# Mutating a nanobody against UPF0235 protein ED208_08340

The surface covered by this nanobody was a patch of β-strands and adjoining loops on ED208_08340, a UPF0235 protein from Gammaproteobacteria. Charged and nonpolar side chains lay side by side on it. All structures and outcomes here were computed, with a model's assessment of the interface standing in for an assay.

Target sequence: MSAPLRLPLKVAPKASRNAVTGWMGETLKLSVTVAPEKGKANQAVVDLLCEVLHLPKSAVRIVRGETSTSKLAEIDGLDAQELHRRLSR

Starting nanobody: QVQLQESGGGLVQAGGSLRLSCAVSGSGLAIDSADWYRQAPGKQRELVASLSGSGRTYYADSVKGRFTITRDNAKNTVYLQMNSLKPEDTAVYYCHAVVVDYSRGGFPNAYWGQGTQVTVSS

The predicted pose of the binder on its target:
Amino acid sequence: MSAPLRLPLKVAPKASRNAVTGWMGETLKLSVTVAPEKGKANQAVVDLLCEVLHLPKSAVRIVRGETSTSKLAEIDGLDAQELHRRLSR
Amino acid sequence: QVQLQESGGGLVQAGGSLRLSCAVSGSGLAIDSADWYRQAPGKQRELVASLSGSGRTYYADSVKGRFTITRDNAKNTVYLQMNSLKPEDTAVYYCHAVVVDYSRGGFPNAYWGQGTQVTVSS
């Protein structure tokens, strides 16, 4: 089994759309439409990552920064090369 | 600004051992998790070992049983103990770590070290 990938995130809540909005160094920037209520933002982030990376919900979790716009995700089933390839559009 | 300092590389005969260190210095900084990668000339960089924030470890099959990743939180340092070294282990070893900055609300960021050369002679 591969090691889980750890991915720092910067999340903008109350945005006009749910989207990957770019990179800031090794931090992935995301926007989500939900209000900044912490549980809803985290679920929206997980849903977005699973959608864009084509992963089941069980493969993505927020492990740090649950109440912060600066979060750390842990992702199973991808390495860094595959992550970048799937995020290319 | 944040720098990971790798050390412990060098020249060693096959069968020997080395311990690599990856440290962060700075008030309010802590290593959350770390990976060791290696890259031999002309080859792709490969993951060798991983230590999660929860303490779970992963090792590539090529090093399993010979390498051990550990952490000393008091020194903000992650180690890679490399035993029973083989010429195939010759590479530049890189630390890739998530560092948490408690002076900035616990923000996690990922950083690479500069690399340390390991050379295993036959």
């Amino acid at each position: 089994m591969s090691a889980p990938l750890r991915l720092p995130l910067k999340v903008a809540p109350k945005a006009s759309r749910n989207a990957v909005t770019g990179w800031m160094g090794e931090t992935l920037k995301l926007s989500v439409t939900v209000a900044p209520e912490k549980g809803k933002a985290n679920q929206a982030v997980v849903d977005l990552l699973c959608e864009v990376l084509h992963l089941p919900k069980s493969a993505v979790r927020i492990v740090r920064g649950e109440t912060s716009t600066s979060k750390l995700a842990e992702i199973d089933g991808l390495d860094a090369q595959e992550l970048h390839r799937r995020l290319s559009r | 600004q944040v720098q990971l300092q790798e050390s412990g590389g060098g020249l060693v005969q096959a069968g020997g051992s080395l311990r690599l260190s990856c440290a962060v210095s700075g008030s309010g900084l802590a290593i959350d998790s770390a990976d060791w990668y290696r890259q031999a000339p002309g080859k792709q960089r490969e993951l060798v070992a991983s230590l999660s924030g929860s303490g779970r470890t992963y090792y590539a099959d090529s090093v399993k049983g010979r390498f051990t990743i550990t952490r000393d939180n008091a020194k903000n340092t992650v180690y890679l103990q490399m035993n029973s070294l083989k010429p195939e282990d010759t590479a530049v070893y890189y630390c890739h770590a998530v560092v948490v900055d408690y002076s900035r609300g616990g923000f996690p960021n990922a950083y690479w070290g500069q690399g340390t050369q390991v050379t295993v002679s036959s």

Residues are numbered sequentially along each chain, not by an antibody scheme. In the starting complex, the binder's CDR1 and CDR2 loops gathered around the target's Arg6, with CDR1 also reaching Arg64. CDR3 lay across the target's Pro8, Glu26, Thr27 and Ser70 to Leu72. Each mutant was made from, and compared with, the best design so far, called the baseline.

## Ala110→Leu

Ala110, in the binder's CDR3, rested against the target's Pro8 and Glu26. With leucine in its place, predicted affinity increased, and the mutant became the baseline.

Leucine kept the same partners, and the binder's Val98 gained contact with the target's Arg6. The extra nonpolar surface may have outweighed what the binder's His96 and Trp112 lost in packing and hydrogen bonding to Glu26, at least with CDR3 as it then stood.

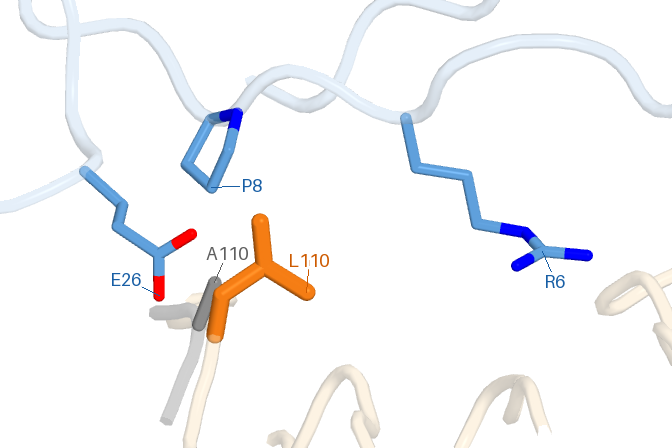
Ala110→Leu beside the target's Arg6, Pro8 and Glu26, with the old side chain gray, the new one orange and target residues blue. Each close-up shows one of several predicted models, with close polar atoms joined by dashes; a bond that most other predictions lack is treated as absent in the text.

## Asp32→Trp

Asp32, in CDR1, lay against the target's Arg64 and formed a salt bridge with it. Tryptophan was neutral for predicted binding, and the baseline stood.

The indole ring spread over the target's Val63, Arg64 and Leu72. The backbone of the binder's Gly106 gained a hydrogen bond to Arg64, while its Ser33 lost one to Arg6. Aromatic rings can stack on arginine, so broad packing probably compensated for the lost charge pair.

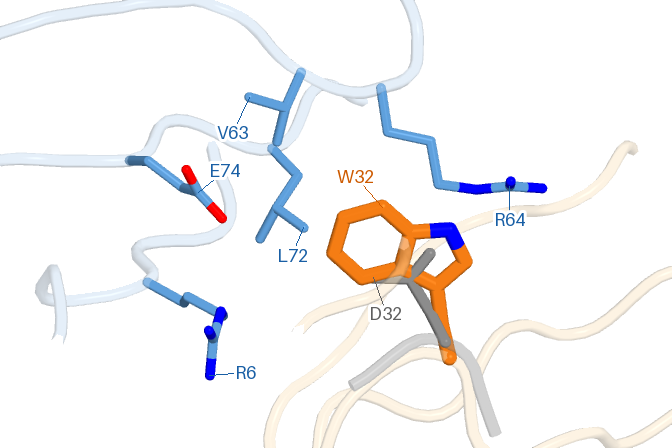
Asp32→Trp with the target's Arg6, Val63, Arg64, Leu72 and Glu74.

## Val98→Trp

Val98, in CDR3, was tucked against the target's Arg6 and Leu72. In the tryptophan mutant, the modelled interaction was strongly disfavoured, and valine was kept.

No reliable binding arrangement emerged. The likeliest explanation was that a double ring could not fit a space suited to valine.

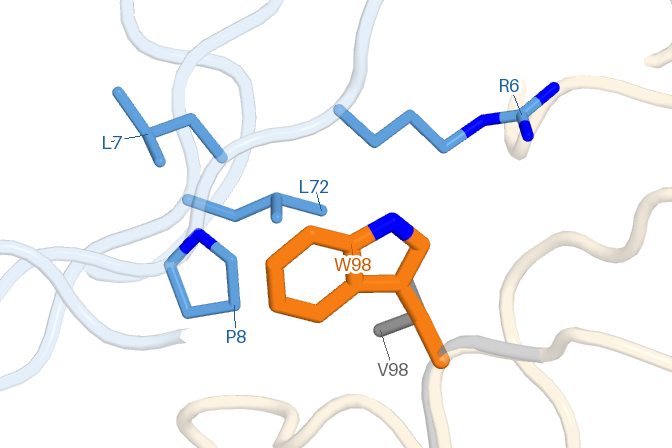
Val98→Trp laid onto the baseline's pose, with the target's Arg6, Leu7, Pro8 and Leu72.

## Val98→Ile

The same valine, between the target's Arg6 and Leu72, was lengthened by one carbon to isoleucine. Predicted affinity decreased relative to the baseline, and the mutation was dropped.

Isoleucine retained both neighbours and also reached the target's Pro8. Touching more of the target was therefore no guarantee of improvement. Together with the tryptophan result, this suggested a site with little spare room.

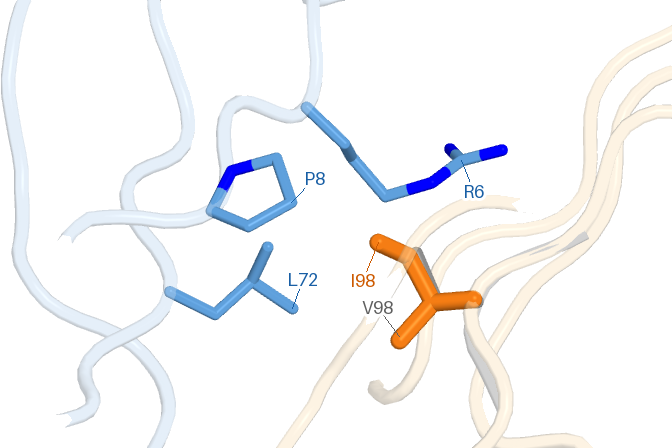
Val98→Ile with the target's Arg6, Pro8 and Leu72.

## Arg56→Lys

Arg56, in CDR2, sat close to another positive charge, the target's Arg61. Substituting lysine counted as neutral for computed binding, so arginine remained.

Lysine made no persistent contact with the target. Any repulsion it relieved was presumably too small to matter.

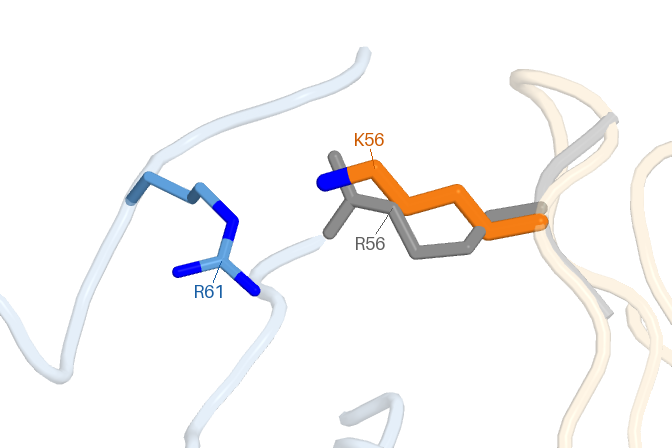
Arg56→Lys near the target's Arg61.

## Asp32→Leu

The binder's Asp32, still paired with the target's Arg64, was next replaced by leucine. The interaction was predicted to be strongly disfavoured, and the aspartate stayed.

The model could not place this mutant with confidence. Because tryptophan had been tolerated, loss of charge alone was an insufficient explanation. Leucine probably failed to supply either a salt bridge or a broad aromatic face for the arginine.

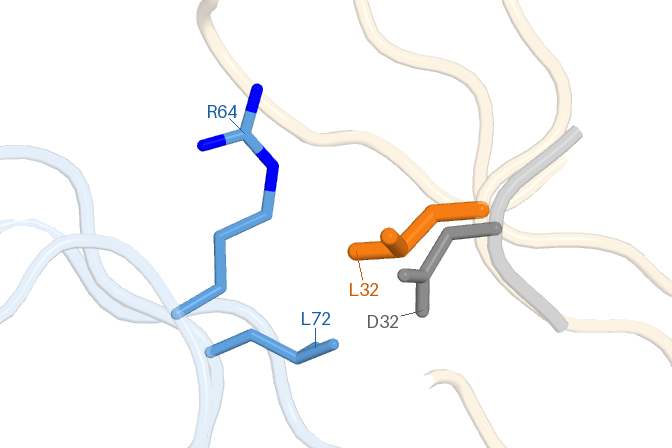
Asp32→Leu with the target's Arg64 and Leu72.

## Asp35→His

Asp35, at the end of CDR1, formed a salt bridge with the target's Arg6. On mutation to histidine, predicted affinity fell sharply, and the baseline was retained.

No dependable complex was obtained. Histidine is bulkier than aspartate and mostly uncharged at neutral pH, so it probably left Arg6 both crowded and without its counter-charge.

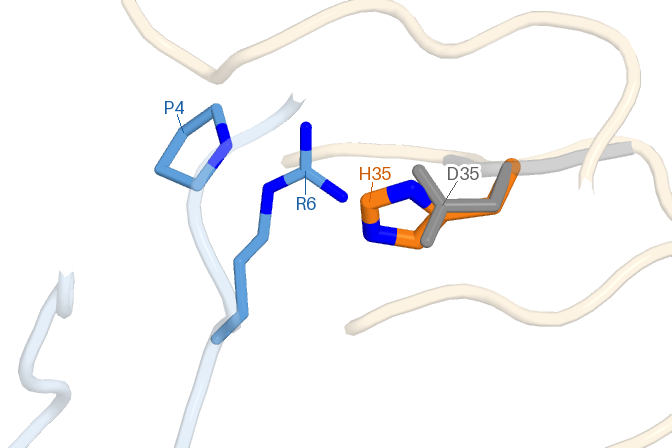
Asp35→His laid onto the baseline's pose, with the target's Pro4 and Arg6.

## Pro108→Ile

Pro108, in CDR3, leaned on the target's Ser70 and Leu72. Isoleucine proved a winner for predicted binding and was carried forward.

It nestled against the target's Pro8, Arg64, Ser70 and Lys71, and its backbone hydrogen-bonded to Thr27. Its neighbours adjusted too: the binder's Phe107 left Ser70 for the target's Met24 and Thr27, and its Asn109 bonded to the Met24 backbone. Proline restricts the chain and lacks an amide hydrogen, so replacing it may have let the loop settle more closely while adding a branched nonpolar side chain.

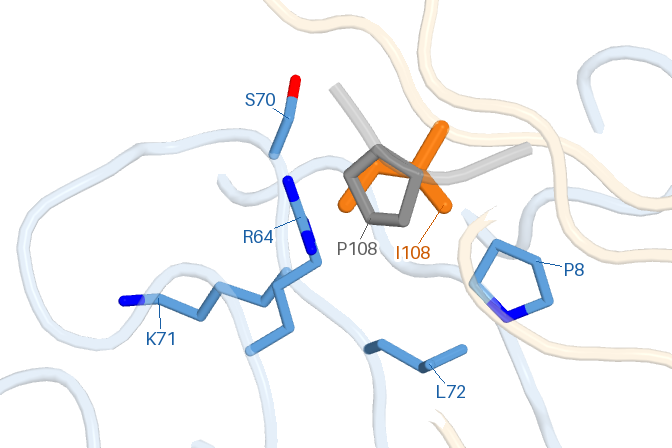
Pro108→Ile with the target's Pro8, Arg64, Ser70, Lys71 and Leu72.

## Ser33→Asn

Ser33, in CDR1, lay against the target's Arg6. With asparagine there, the computed interaction was heavily disfavoured, and the mutant was discarded.

Asparagine still touched Arg6, and the binder's Ile108 gained a backbone hydrogen bond to the target's Ser70. However, Val98, Val100 and Phe107 in CDR3 lost their packing against the target's Arg6, Arg64 and Thr27, respectively. The larger side chain may have nudged the whole binder out of position.

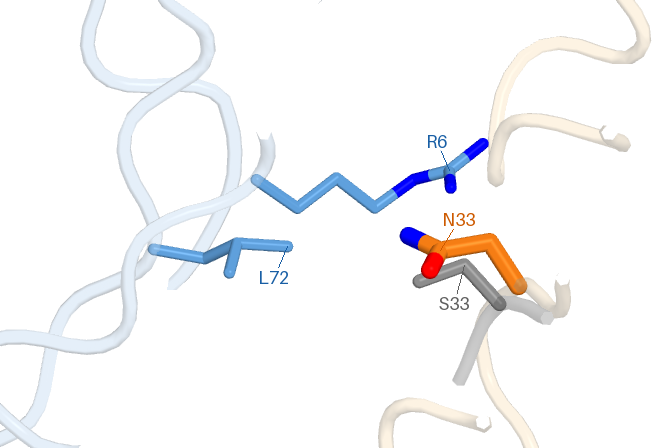
Ser33→Asn with the target's Arg6 and Leu72.

## Val98→Trp alongside Ile108

With Ile108 now in the binder, Val98 still touched the target's Arg6 and Leu72, and tryptophan was tried again. Predicted affinity dropped steeply, so valine stayed.

Once more the model found no convincing complex. The rearrangement of CDR3 had apparently opened no room for a large ring.

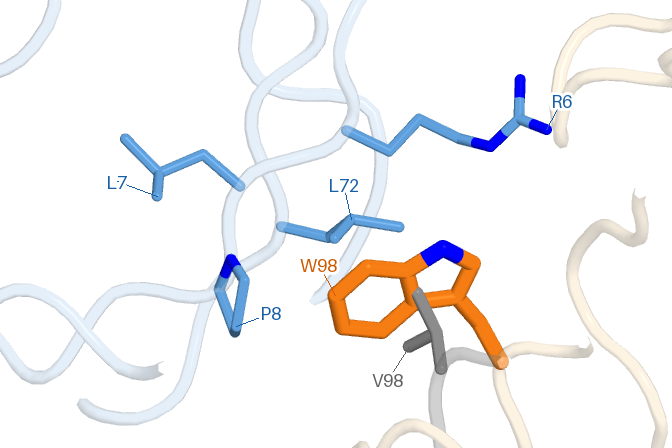
Val98→Trp in the Ile108 background, with the target's Arg6, Leu7, Pro8 and Leu72.

## Ser50→Val

Ser50, in CDR2, hydrogen-bonded to the target's Arg6. Valine was a loser for predicted binding and was not kept.

Lacking a hydroxyl, it touched the target's Pro4 instead. New hydrogen bonds linked the binder's Ser33 backbone to Arg6, and its Ser52 and Ser54 to the target's Glu74. Meanwhile, the binder's Phe107 and Ile108 lost their hold on Thr27, and Ile108 left Ser70. The gains apparently did not repay a missing bond to Arg6 and a loosened CDR3.

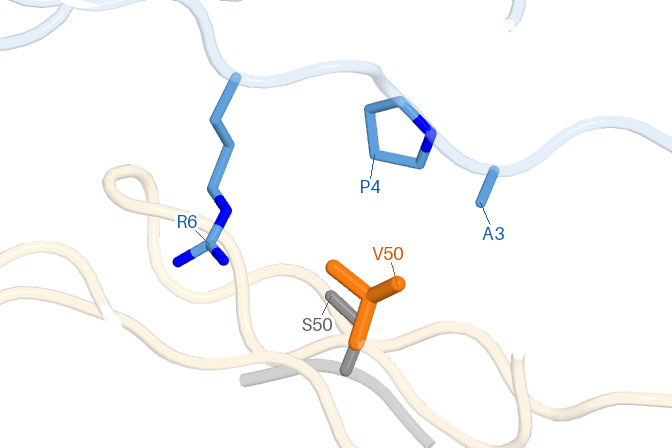
Ser50→Val with the target's Ala3, Pro4 and Arg6.

## Gly105→Asp

Gly105, in CDR3, had no consistent contact with the target. In the aspartate mutant, the predicted interaction was favoured, and this became the baseline.

Aspartate only grazed the target's Ser68 and Ser70, too little to explain the gain. It may have steadied the loop, or its negative charge may have suited a surface bearing Arg64 and Lys71.

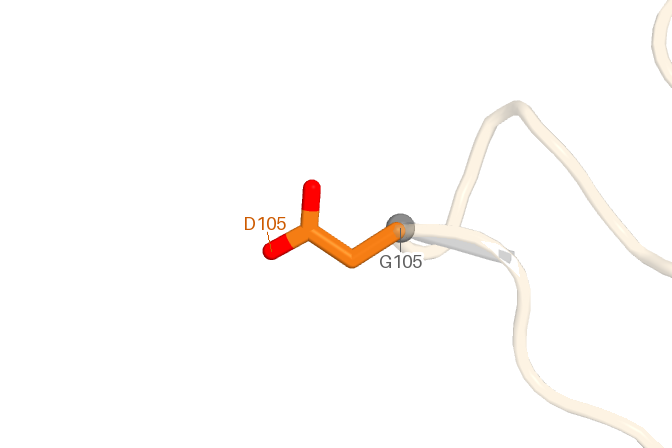
Gly105→Asp, with no target residue close enough to be drawn.

## Asn109→Arg

Asn109, in CDR3, hydrogen-bonded to the backbone of the target's Met24, Glu26 and Thr27, and to the Thr27 side chain. Following mutation to arginine, computed affinity decreased, and asparagine was retained.

Arginine lost this network and merely brushed the target's Pro8. The binder's Phe107 came away from Met24 and Thr27, and the Ile108 backbone switched its hydrogen bond from Thr27 to the target's Ser70. A short amide, able to both donate and accept hydrogen bonds, probably fitted this target loop as a long cation could not, despite the nearby Glu26.

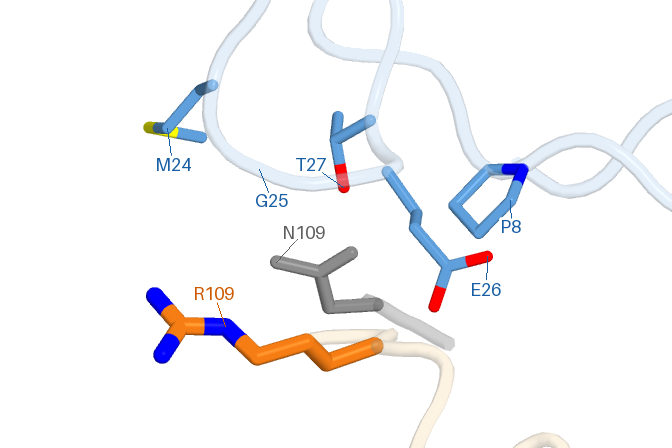
Asn109→Arg with the target's Pro8, Met24, Gly25, Glu26 and Thr27.

## Tyr102→His

Tyr102, in CDR3, formed a hydrogen bond with the target's Arg64. Histidine came out a loser for modelled binding, leaving the baseline as it was.

The shorter side chain scarcely reached Arg64. The binder's Phe107 also lost contact with the target's Thr27, and its Asn109 no longer bonded to the Met24 backbone. Tyrosine's reach may thus have helped to brace the entire loop.

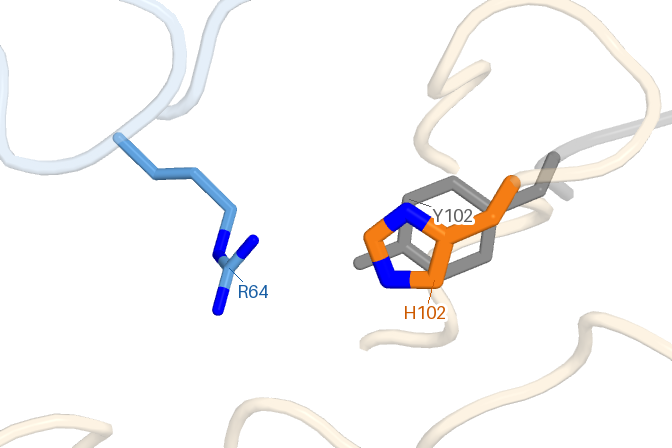
Tyr102→His with the target's Arg64.

## Asp105→Ala

The binder's recently acquired Asp105, in light contact with the target's Ser68 and Ser70, was trimmed to alanine. The predicted interaction was disfavoured, so aspartate stayed.

Alanine made no lasting contact, and the binder's Phe107 and Asn109 again lost their respective links to the target's Thr27 and Met24. Since aspartate outperformed both glycine and alanine, its benefit probably came from the carboxylate rather than from simply replacing a flexible glycine.

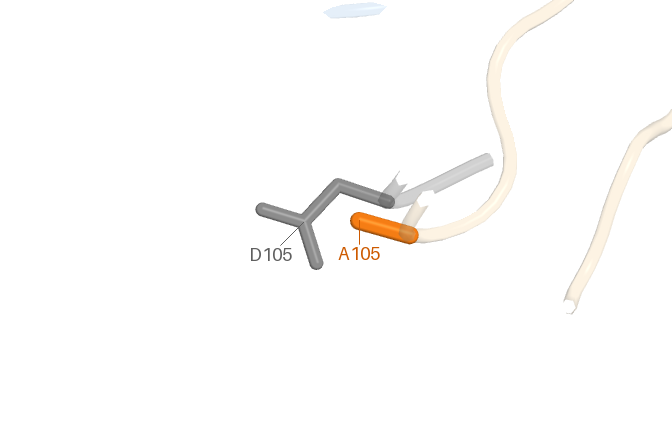
Asp105→Ala, with no target residue near enough to be drawn.

## Arg56→Ala

In the current baseline, the binder's Arg56 formed a salt bridge with the target's Glu74. After truncation to alanine, predicted affinity was maintained, and the baseline was left unchanged.

Alanine had no regular partner on the target. With lysine also tolerated, the position appeared to contribute little, perhaps because a salt bridge at the rim of an interface competes with water.

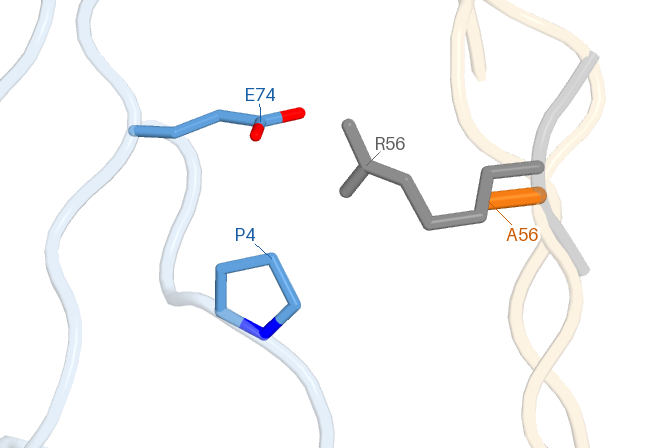
Arg56→Ala with the target's Pro4 and Glu74.

## Leu110→Ala

The binder's Leu110, lying against the target's Pro8 and Glu26, was returned to the original alanine. The reversion was a winner for predicted binding and became the baseline.

Alanine touched only Glu26. The binder's His96 regained its packing on that glutamate, while its Val98 lost contact with the target's Arg6. Leucine had helped earlier, but Ile108 and Asp105 had arrived since. Ile108 also reached Pro8, so it may have made leucine's bulk redundant, although the contacts did not settle the matter.

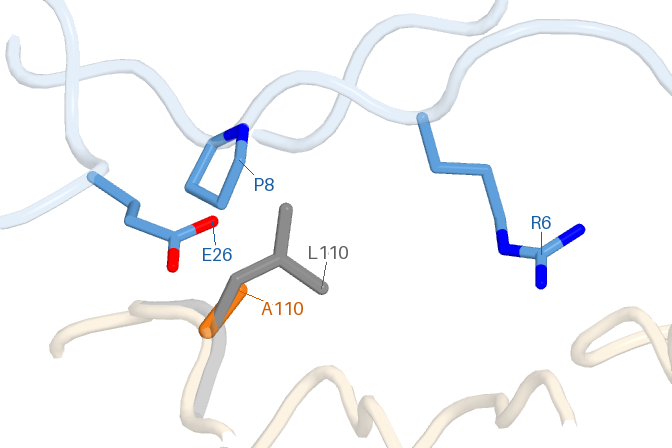
Leu110→Ala with the target's Arg6, Pro8 and Glu26.

## Ser52→Arg

Ser52, in CDR2, only skimmed the target's Arg6 and Glu74. In the arginine mutant, the computed interaction was essentially unaffected, and serine was kept.

Arginine formed a salt bridge with Glu74, hydrogen-bonded to the target's Pro4 backbone and lay against Pro4 and Arg6. The binder's Ser33 and His96 gained backbone bonds to Arg6, and its Tyr58 reached Pro4. Against this, the new positive charge sat close to Arg6, the binder's Ser50 lost its bond to that residue, and its Ile108 left the target's Leu72. Gains and losses seemingly cancelled.

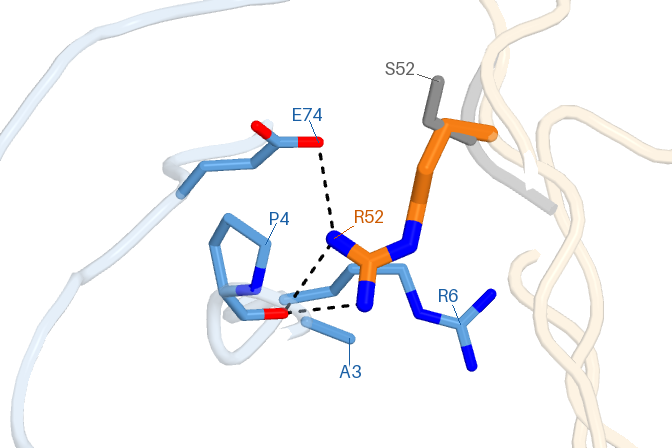
Ser52→Arg with the target's Ala3, Pro4, Arg6 and Glu74.

## What the predictions favoured

The best design differed from the start only by Gly105→Asp and Pro108→Ile. Its interface was modelled with confidence, and its predicted binding was far better than that of the starting nanobody.

Final nanobody: QVQLQESGGGLVQAGGSLRLSCAVSGSGLAIDSADWYRQAPGKQRELVASLSGSGRTYYADSVKGRFTITRDNAKNTVYLQMNSLKPEDTAVYYCHAVVVDYSRDGFINAYWGQGTQVTVSS

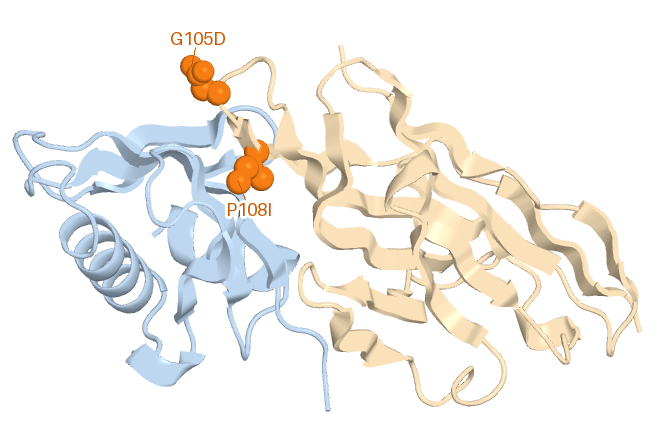
The final complex, with the target pale blue, the binder pale orange and the side chains that differ from the start as orange spheres.

Around the target's Arg6, the predictions favoured small polar binder residues: the counter-charge of Asp35, supported by the hydroxyls of Ser33 and Ser50. The target's Arg64 was served by Tyr102 and by either aspartate or tryptophan at binder position 32, but not leucine.

Across the target's Pro8 and Leu72, the preference was for closely fitted nonpolar side chains, with isoleucine at binder position 108 and nothing larger than valine at 98. The target's Met24 to Thr27 segment was matched by the binder's Phe107 and the compact amide of Asn109, while His96 and Trp112 bonded to Glu26. Aspartate was preferred at binder position 105, and alanine at 110 once Ile108 and Asp105 were present.

Salt bridges from binder positions 52 and 56 to the target's Glu74 brought no net predicted benefit. The changes to avoid were those that crowded Arg6, removed its polar partners or loosened the hold of CDR3 on Met24 and Thr27.